# Designing an antibody Fv against HPr

A histidine, the phosphoryl carrier of HPr proteins, lies in a loop beside an arginine and several helical leucines. Together they mark the site on this target, the HPr family phosphocarrier protein of Coprococcus catus.

Target sequence: MISAQVTIHTPHGLHLRPAGELAEEALKYRCRVSLAHGDKEISAKSLLGILSLCIRQDTEITVVCDGMDEQEALEGMVQFIEHL

Starting Fv: VH: DVQLQESGPSLVKPSQTLSLTCSVTGDPSDDFLVSWIRKFPGNRLEYMGYVVSEDSAFYNPSLKSRISITRDTSKNQYYLDLNSVTTEDTATYYCANVLLDYWGQGTLVTVSA VL: DIVLTQSPATLSVTPGNSVSLSCRASQSVDKYLHWYQQKSHESPRLLIKYASTRLSGIPSRFSGSGSGTDFTLSINSVETEDFGMYFCQQSYDDVFTFGGGTKLEIK

A model of the two together, with the target as the first chain:
């Protein structure tokens, strides 16, 4: 299990458009990919879960990857989020 | 495989509340969220909003004071309430998934005295 | 609201010929522009998502291009089943908006 912190810079946070793109990226990886903020941790493969976090612009979140491709997943997710 | 079907009245009087139901069948994923869209006479489409949970929904600001979208996940049903309707609310109402790649057949609602 | 302006309003074409439909946004929507077909008495059908990604089951004669404010839907060798309305829609902003449509009709 590995993790990294990233900041969400999209103008309206993880609203429907970036949340959908993020979920599609997470689905490329076999391991568990989670997002954590405050007391909540949800699957990054779940559009409903991501939207329920209510992440706003300039909010720092933690990406957590746990499984066989966790290193590739973490690197891919961080790079993807930086280019949202 | 996933199917959406709108139901409700086809005629509503001005000042009343328009209430519609979207029933989702097939095998929708856990990420299946429903939006409402309407098409006015003259082919203008307007996005109305979507619902995430009881405490979370997005509404088009043009409708915010009049619209409510809710869901009953145990029934796979989603509800649209539009208050204080006028003849300008006459349209074909569609439900669709939030990504707008699955649409219901649409239901024509006429607002007329 | 982000205004999407489609042109032309009506496009008459002989089957077998190729056409291009235009959608212009009032501000950049990046790649977040989608194309729909709606035939008479049917619901809208998503053809192209994210400017250029064709959905599964959509014929290869349909293609999309553009980014930012200028987008094009191209139909190579139009077939009789292609006649109908075409709409663009942006998902860049939370308030999704649609273009006014282009009617594709037989010449």
């Amino acid at each position: 299990m590995i993790s990294a912190q990233v900041t969400i810079h999209t103008p309206h946070g993880l609203h429907l458009r970036p949340a959908g793109e993020l979920a599609e990226e997470a689905l490329k990886y076999r391991c568990r990919v989670s997002l954590a903020h405050g007391d909540k941790e949800i699957s990054a493969k779940s559009l409903l879960g991501i939207l329920s976090l209510c992440i706003r612009q300039d909010t720092e979140i933690t990406v957590v990857c746990d499984g066989m491709d966790e290193q590739e997943a973490l690197e891919g997710m961080v790079q993807f989020i930086e280019h949202l | 495989d996933v199917q959406l079907q709108e139901s409700g009245p086809s005629l509503v009087k001005p000042s009343q509340t328009l209430s519609l139901t979207c029933s989702v069948t097939g095998d929708p994923s856990d990420d299946f969220l429903v939006s409402w869209i309407r098409k006015f006479p003259g082919n203008r489409l307007e996005y109305m909003g979507y619902v995430v949970s009881e405490d979370s929904a997005f509404y088009n600001p043009s409708l915010k004071s009049r619209i409510s979208i809710t869901r009953d996940t145990s029934k796979n049903q989603y509800y649209l309430d539009l208050n204080s309707v006028t003849t300008e609310d006459t349209a074909t109402y569609y439900c669709a998934n939030v990504l707008l790649d699955y649409w219901g057949q649409g239901t024509l609602v006429t607002v007329s005295a | 609201d982000i205004v999407l302006t489609q042109s032309p309003a009506t496009l008459s074409v002989t089957p077998g010929n190729s056409v291009s439909l235009s959608c212009r946004a009032s501000q950049s929507v990046d790649k977040y522009l989608h194309w729909y077909q709606q035939k008479s008495h049917e619901s809208p059908r998503l053809l192209i998502k994210y400017a250029s990604t064709r959905l599964s089951g959509i014929p290869s004669r349909f293609s999309g291009s553009g980014s930012g404010t200028d987008f094009t839907l191209s139909i190579n060798s139009v077939e009789t089943e292609d006649f109908g309305m075409y709409f663009c829609q942006q998902s860049y902003d939370d308030v999704f908006t649609f273009g006014g449509g282009t009617k594709l009709e037989i010449k």

All structures and outcomes here come from computation, with none measured at the bench. HC and LC mark the binder's heavy and light chains, and residues without a prefix belong to the target. Numbering is sequential along each chain. Each mutant is compared with the template, the best design so far.

## Methionine in place of HC Tyr50

What does a flexible side chain do at this CDR-H2 position?

Prediction: Binding is expected to weaken. The tyrosine rests against Leu16, and the mutant cannot be placed reliably on the target. The rigid ring may support that leucine better than methionine can.

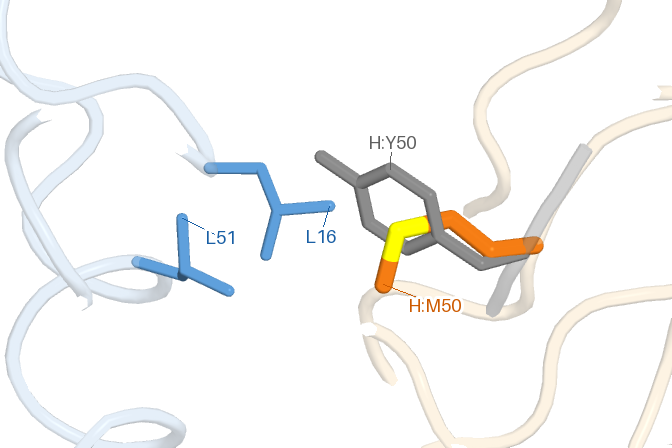
Methionine (orange) in place of HC Tyr50 (gray), laid onto the template's pose, with target Leu16 and Leu51 (blue). The close-ups each come from a single predicted structure, whose polar contacts are dashed; the discussion ignores those that don't recur across predictions.

## Leucine in place of HC Val52

How does an extra carbon in CDR-H2 fare?

Prediction: The mutant scores below the template. Valine nestles against Leu48 and Leu51, whereas leucine yields no dependable pose. Both are hydrophobic, so size or branching probably matters.

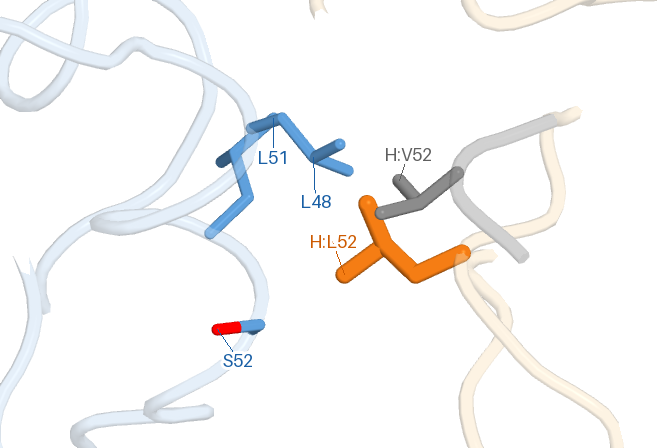
Leucine in place of HC Val52, with Leu48, Leu51 and Ser52.

## Isoleucine in place of HC Ser56

What happens when a small polar CDR-H2 residue becomes hydrophobic?

Prediction: Predicted binding is much stronger, and this mutant becomes the template. Serine has no lasting contact, but isoleucine reaches Ser52 and Cys54, while HC Leu33 gains contact with Leu47. The larger side chain plausibly extends the buried surface beyond the leucine patch.

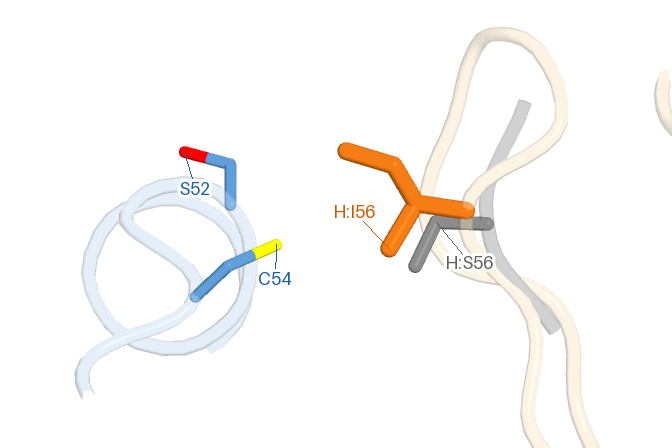
Isoleucine in place of HC Ser56, with Ser52 and Cys54.

## Threonine in place of LC Tyr32

What comes of keeping a hydroxyl without the ring in CDR-L1?

Prediction: The substitution is expected to reduce affinity sharply. Tyrosine lies against Arg17 and Glu21 and hydrogen bonds to the latter. Threonine is probably too short for either job, and no convincing complex emerges.

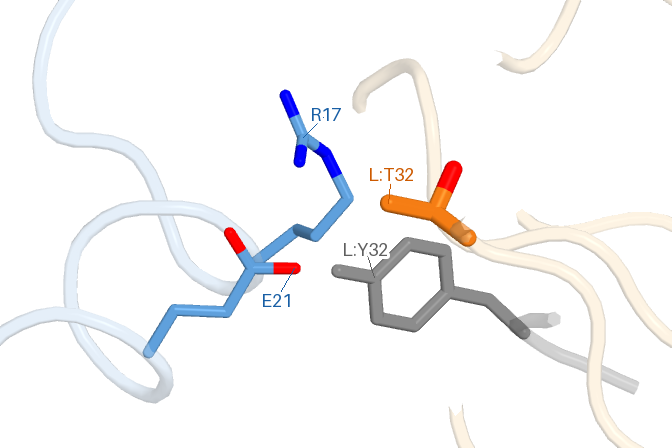
Threonine in place of LC Tyr32, with Arg17 and Glu21.

## Arginine in place of LC Asp30

How does a charge reversal in CDR-L1 play out?

Prediction: It outperforms the template in silico and is carried forward. Aspartate makes no consistent contact. Arginine sits near the similarly charged Arg17, and HC Leu33 loses Leu47, so these contacts do not explain the gain.

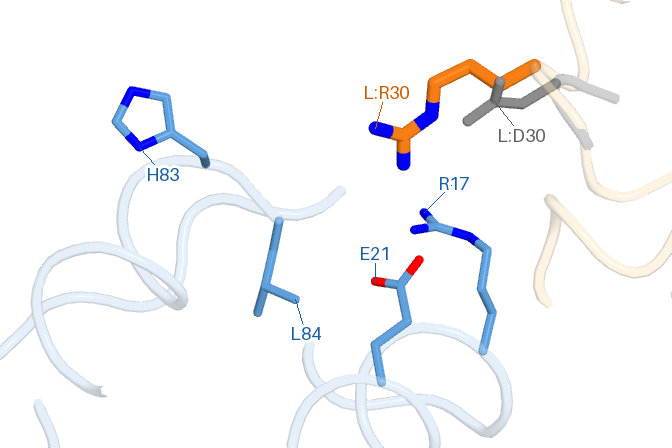
Arginine in place of LC Asp30, with Arg17, Glu21, His83 and Leu84.

## Isoleucine in place of HC Tyr50, glutamine in place of LC Arg30, tyrosine in place of LC Asp93

What follows from altering CDR-H2, CDR-L1 and CDR-L3 together?

Prediction: The mutant scores far below the template. The Fv docks differently. HC Ile50 meets Leu48 instead of Leu16, LC Gln30 leaves Arg17 for target Arg32, and LC Tyr93 lies against Leu27 and Lys45, away from His12 and His15. No single substitution can be blamed.

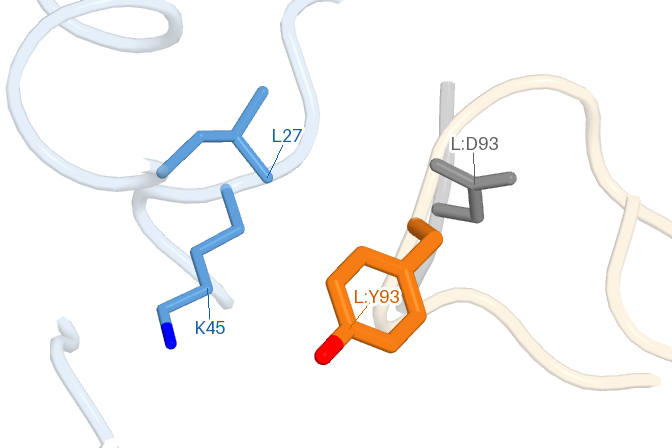
Tyrosine in place of LC Asp93, with Leu27 and Lys45 and the template laid onto the new pose.

## Glutamate in place of LC Asp93

What does a longer acidic side chain do in CDR-L3?

Prediction: It is predicted to weaken binding. Aspartate grazes His12 and His15, while glutamate holds no steady contact. LC Asp94 gives up His12 and hydrogen bonds to the Leu16 backbone, HC Val52 loses Ser52, and HC Leu33 regains Leu47. The losses apparently outweigh the gains.

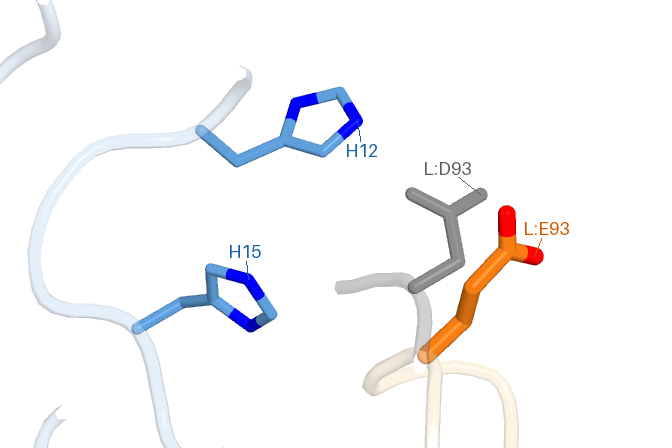
Glutamate in place of LC Asp93, with His12 and His15.

## Tyrosine in place of LC Asp94

How does a ring compare with an acid at the next CDR-L3 position?

Prediction: Predicted binding is about the same, and the template stays. Both residues lie against His12 and His15, but tyrosine lacks the hydrogen bond to His12. Aromatic contact may make up the difference.

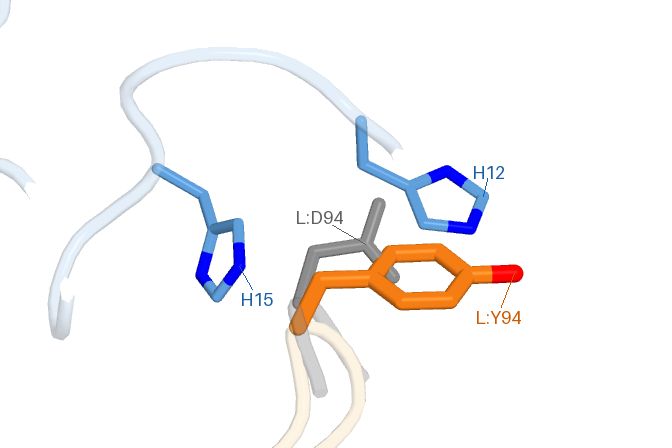
Tyrosine in place of LC Asp94, with His12 and His15.

## Glutamate in place of HC Asp30, tyrosine in place of HC Leu99, tyrosine in place of LC Asp94

What if that tyrosine comes with CDR-H1 and CDR-H3 substitutions?

Prediction: The combination is expected to enhance affinity, and all three enter the template. HC Glu30 brushes Leu48 as aspartate does, HC Tyr99 adds a faint touch on Leu47, and HC Val52 loses Ser52. LC Tyr94 again meets both histidines without the hydrogen bond. Since it is neutral alone, the gain presumably involves one or both HC substitutions, though their slight contacts hardly explain it.

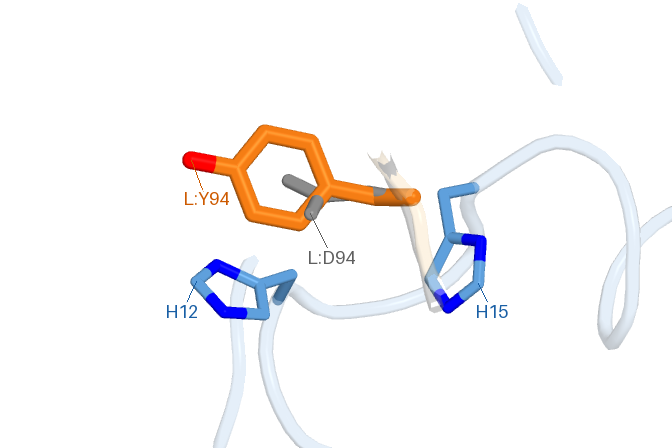
Tyrosine in place of LC Asp94 in the combined mutant, with His12 and His15.

## Glutamine in place of HC Asp101

What is the effect of removing a charge from CDR-H3?

Prediction: The mutant scores about level with the template and is set aside. Neither side chain engages the target steadily, which may be why the charge matters little.

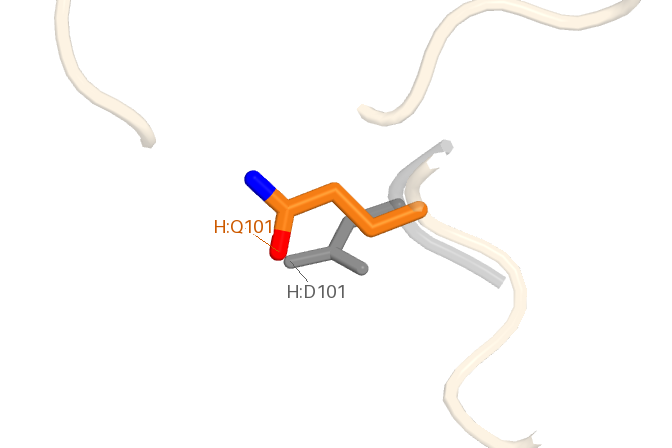
Glutamine in place of HC Asp101, with no target residue close enough to draw.

## Glycine in place of HC Tyr50

How does this CDR-H2 position behave without a side chain?

Prediction: Modelled binding is far weaker. Although the tyrosine only skims Leu16 and Leu51 in this template, glycine leaves the pose uncertain. The ring may also brace the binding loops, which would fit the methionine result.

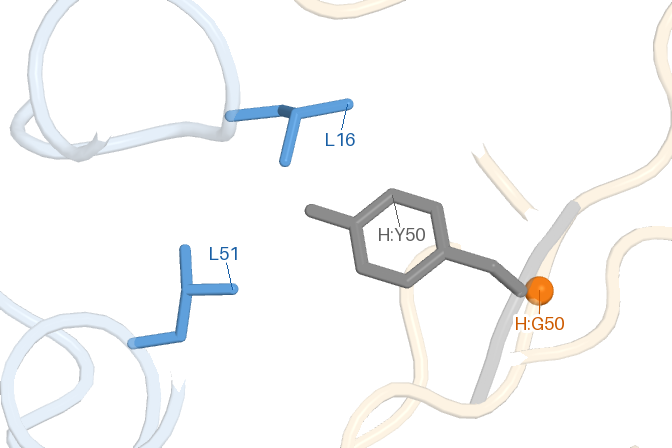
Glycine in place of HC Tyr50, with Leu16 and Leu51.

## Isoleucine in place of HC Pro28, threonine in place of HC Ser53, valine in place of LC Leu55

What do beta-branched residues bring to CDR-H1, CDR-H2 and CDR-L2?

Prediction: Expected affinity barely moves, so the template stands. None of these positions keeps contact with the target before or after.

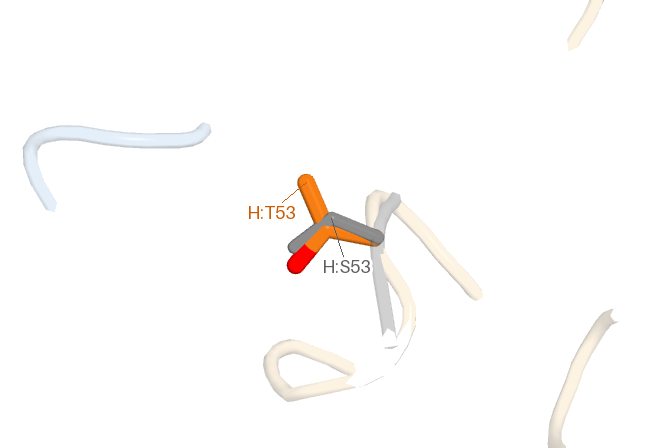
Threonine in place of HC Ser53, with no target residue within drawing range.

## Phenylalanine in place of LC Tyr94

What happens when this CDR-L3 ring has no hydroxyl?

Prediction: The mutant underperforms badly in silico. Phenylalanine keeps His15 but trades packing against His12 for a backbone hydrogen bond, and HC Tyr99 picks up Leu16. Aspartate and tyrosine both have polar tips, so polarity may help seat this residue beside the histidines.

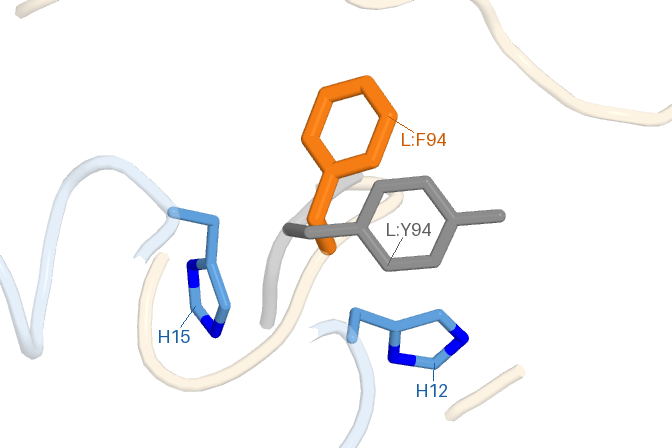
Phenylalanine in place of LC Tyr94, with His12 and His15.

## Tryptophan in place of LC Tyr92, proline in place of LC Tyr94, threonine in place of LC Phe96

How does CDR-L3 respond when these aromatic residues change together?

Prediction: The set is predicted to weaken binding greatly. In the template, LC Tyr92 holds Arg17, LC Tyr94 meets the histidines and LC Phe96 covers Leu16. The mutant has no trustworthy pose, and the individual effects cannot be separated.

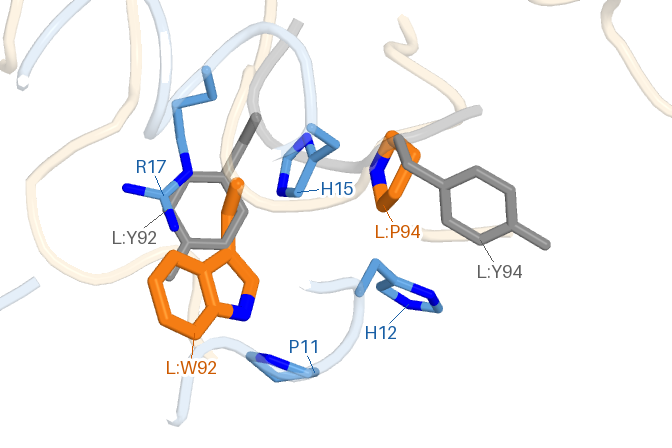
Tryptophan in place of LC Tyr92 and proline in place of LC Tyr94, with Pro11, His12, His15 and Arg17.

## Glutamine in place of LC Tyr92

How does an amide compare with this CDR-L3 ring?

Prediction: The two perform about equally in silico, and glutamine is not adopted. Packing against Arg17 goes, but the binder's backbone hydrogen bond to it survives. LC Arg30 loses a salt bridge that it makes with Glu21 in this template. Perhaps in compensation, HC Tyr50 presses on Leu16, while HC Asp31 contacts Ser46 and hydrogen bonds to the Leu48 backbone.

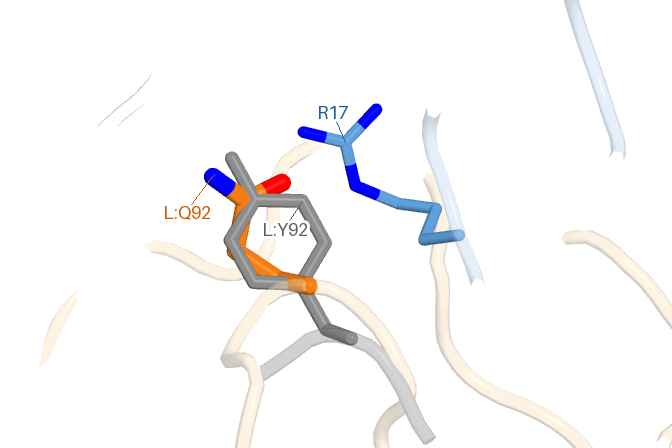
Glutamine in place of LC Tyr92, with Arg17.

## The resulting design

The best design scores far above the start. It carries the new residues HC Glu30, HC Ile56, HC Tyr99, LC Arg30 and LC Tyr94, and its interface is predicted with confidence.

Final Fv: VH: DVQLQESGPSLVKPSQTLSLTCSVTGDPSEDFLVSWIRKFPGNRLEYMGYVVSEDIAFYNPSLKSRISITRDTSKNQYYLDLNSVTTEDTATYYCANVYLDYWGQGTLVTVSA VL: DIVLTQSPATLSVTPGNSVSLSCRASQSVRKYLHWYQQKSHESPRLLIKYASTRLSGIPSRFSGSGSGTDFTLSINSVETEDFGMYFCQQSYDYVFTFGGGTKLEIK

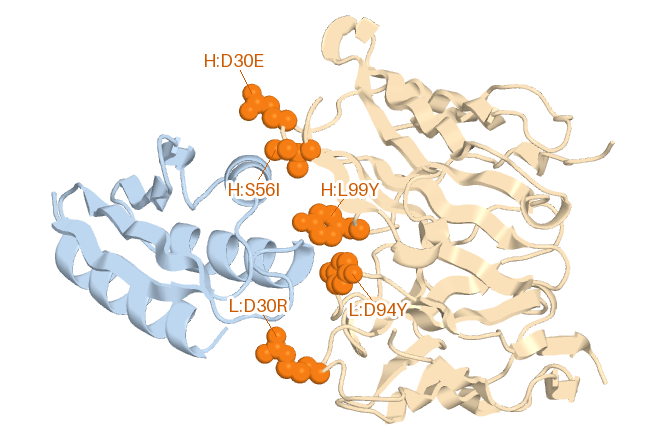
The final complex, with the target pale blue, the binder pale orange and substituted side chains as orange spheres.

## What this target wants from a binder

The predictions favor hydrophobic cover for the leucine patch and its rim: HC Val98 and LC Phe96 on Leu16, compact HC Val52 on Leu51, and HC Ile56 on Ser52 and Cys54. Tyrosine is preferred at HC position 50 despite its light contacts.

Along the charged helix, they favor LC Tyr32 against Arg17 and Glu21, with LC Arg30 able to pair with Glu21. LC position 92 bonds to Arg17 through its backbone and accepts tyrosine or glutamine. Beside His12 and His15, LC position 94 appears to want a polar tip, as in tyrosine or aspartate.

They disfavor removing the rings of HC Tyr50 or LC Tyr32, lengthening HC Val52 or LC Asp93, stripping the hydroxyl from LC Tyr94, and replacing the contacting CDR-L3 aromatics all at once.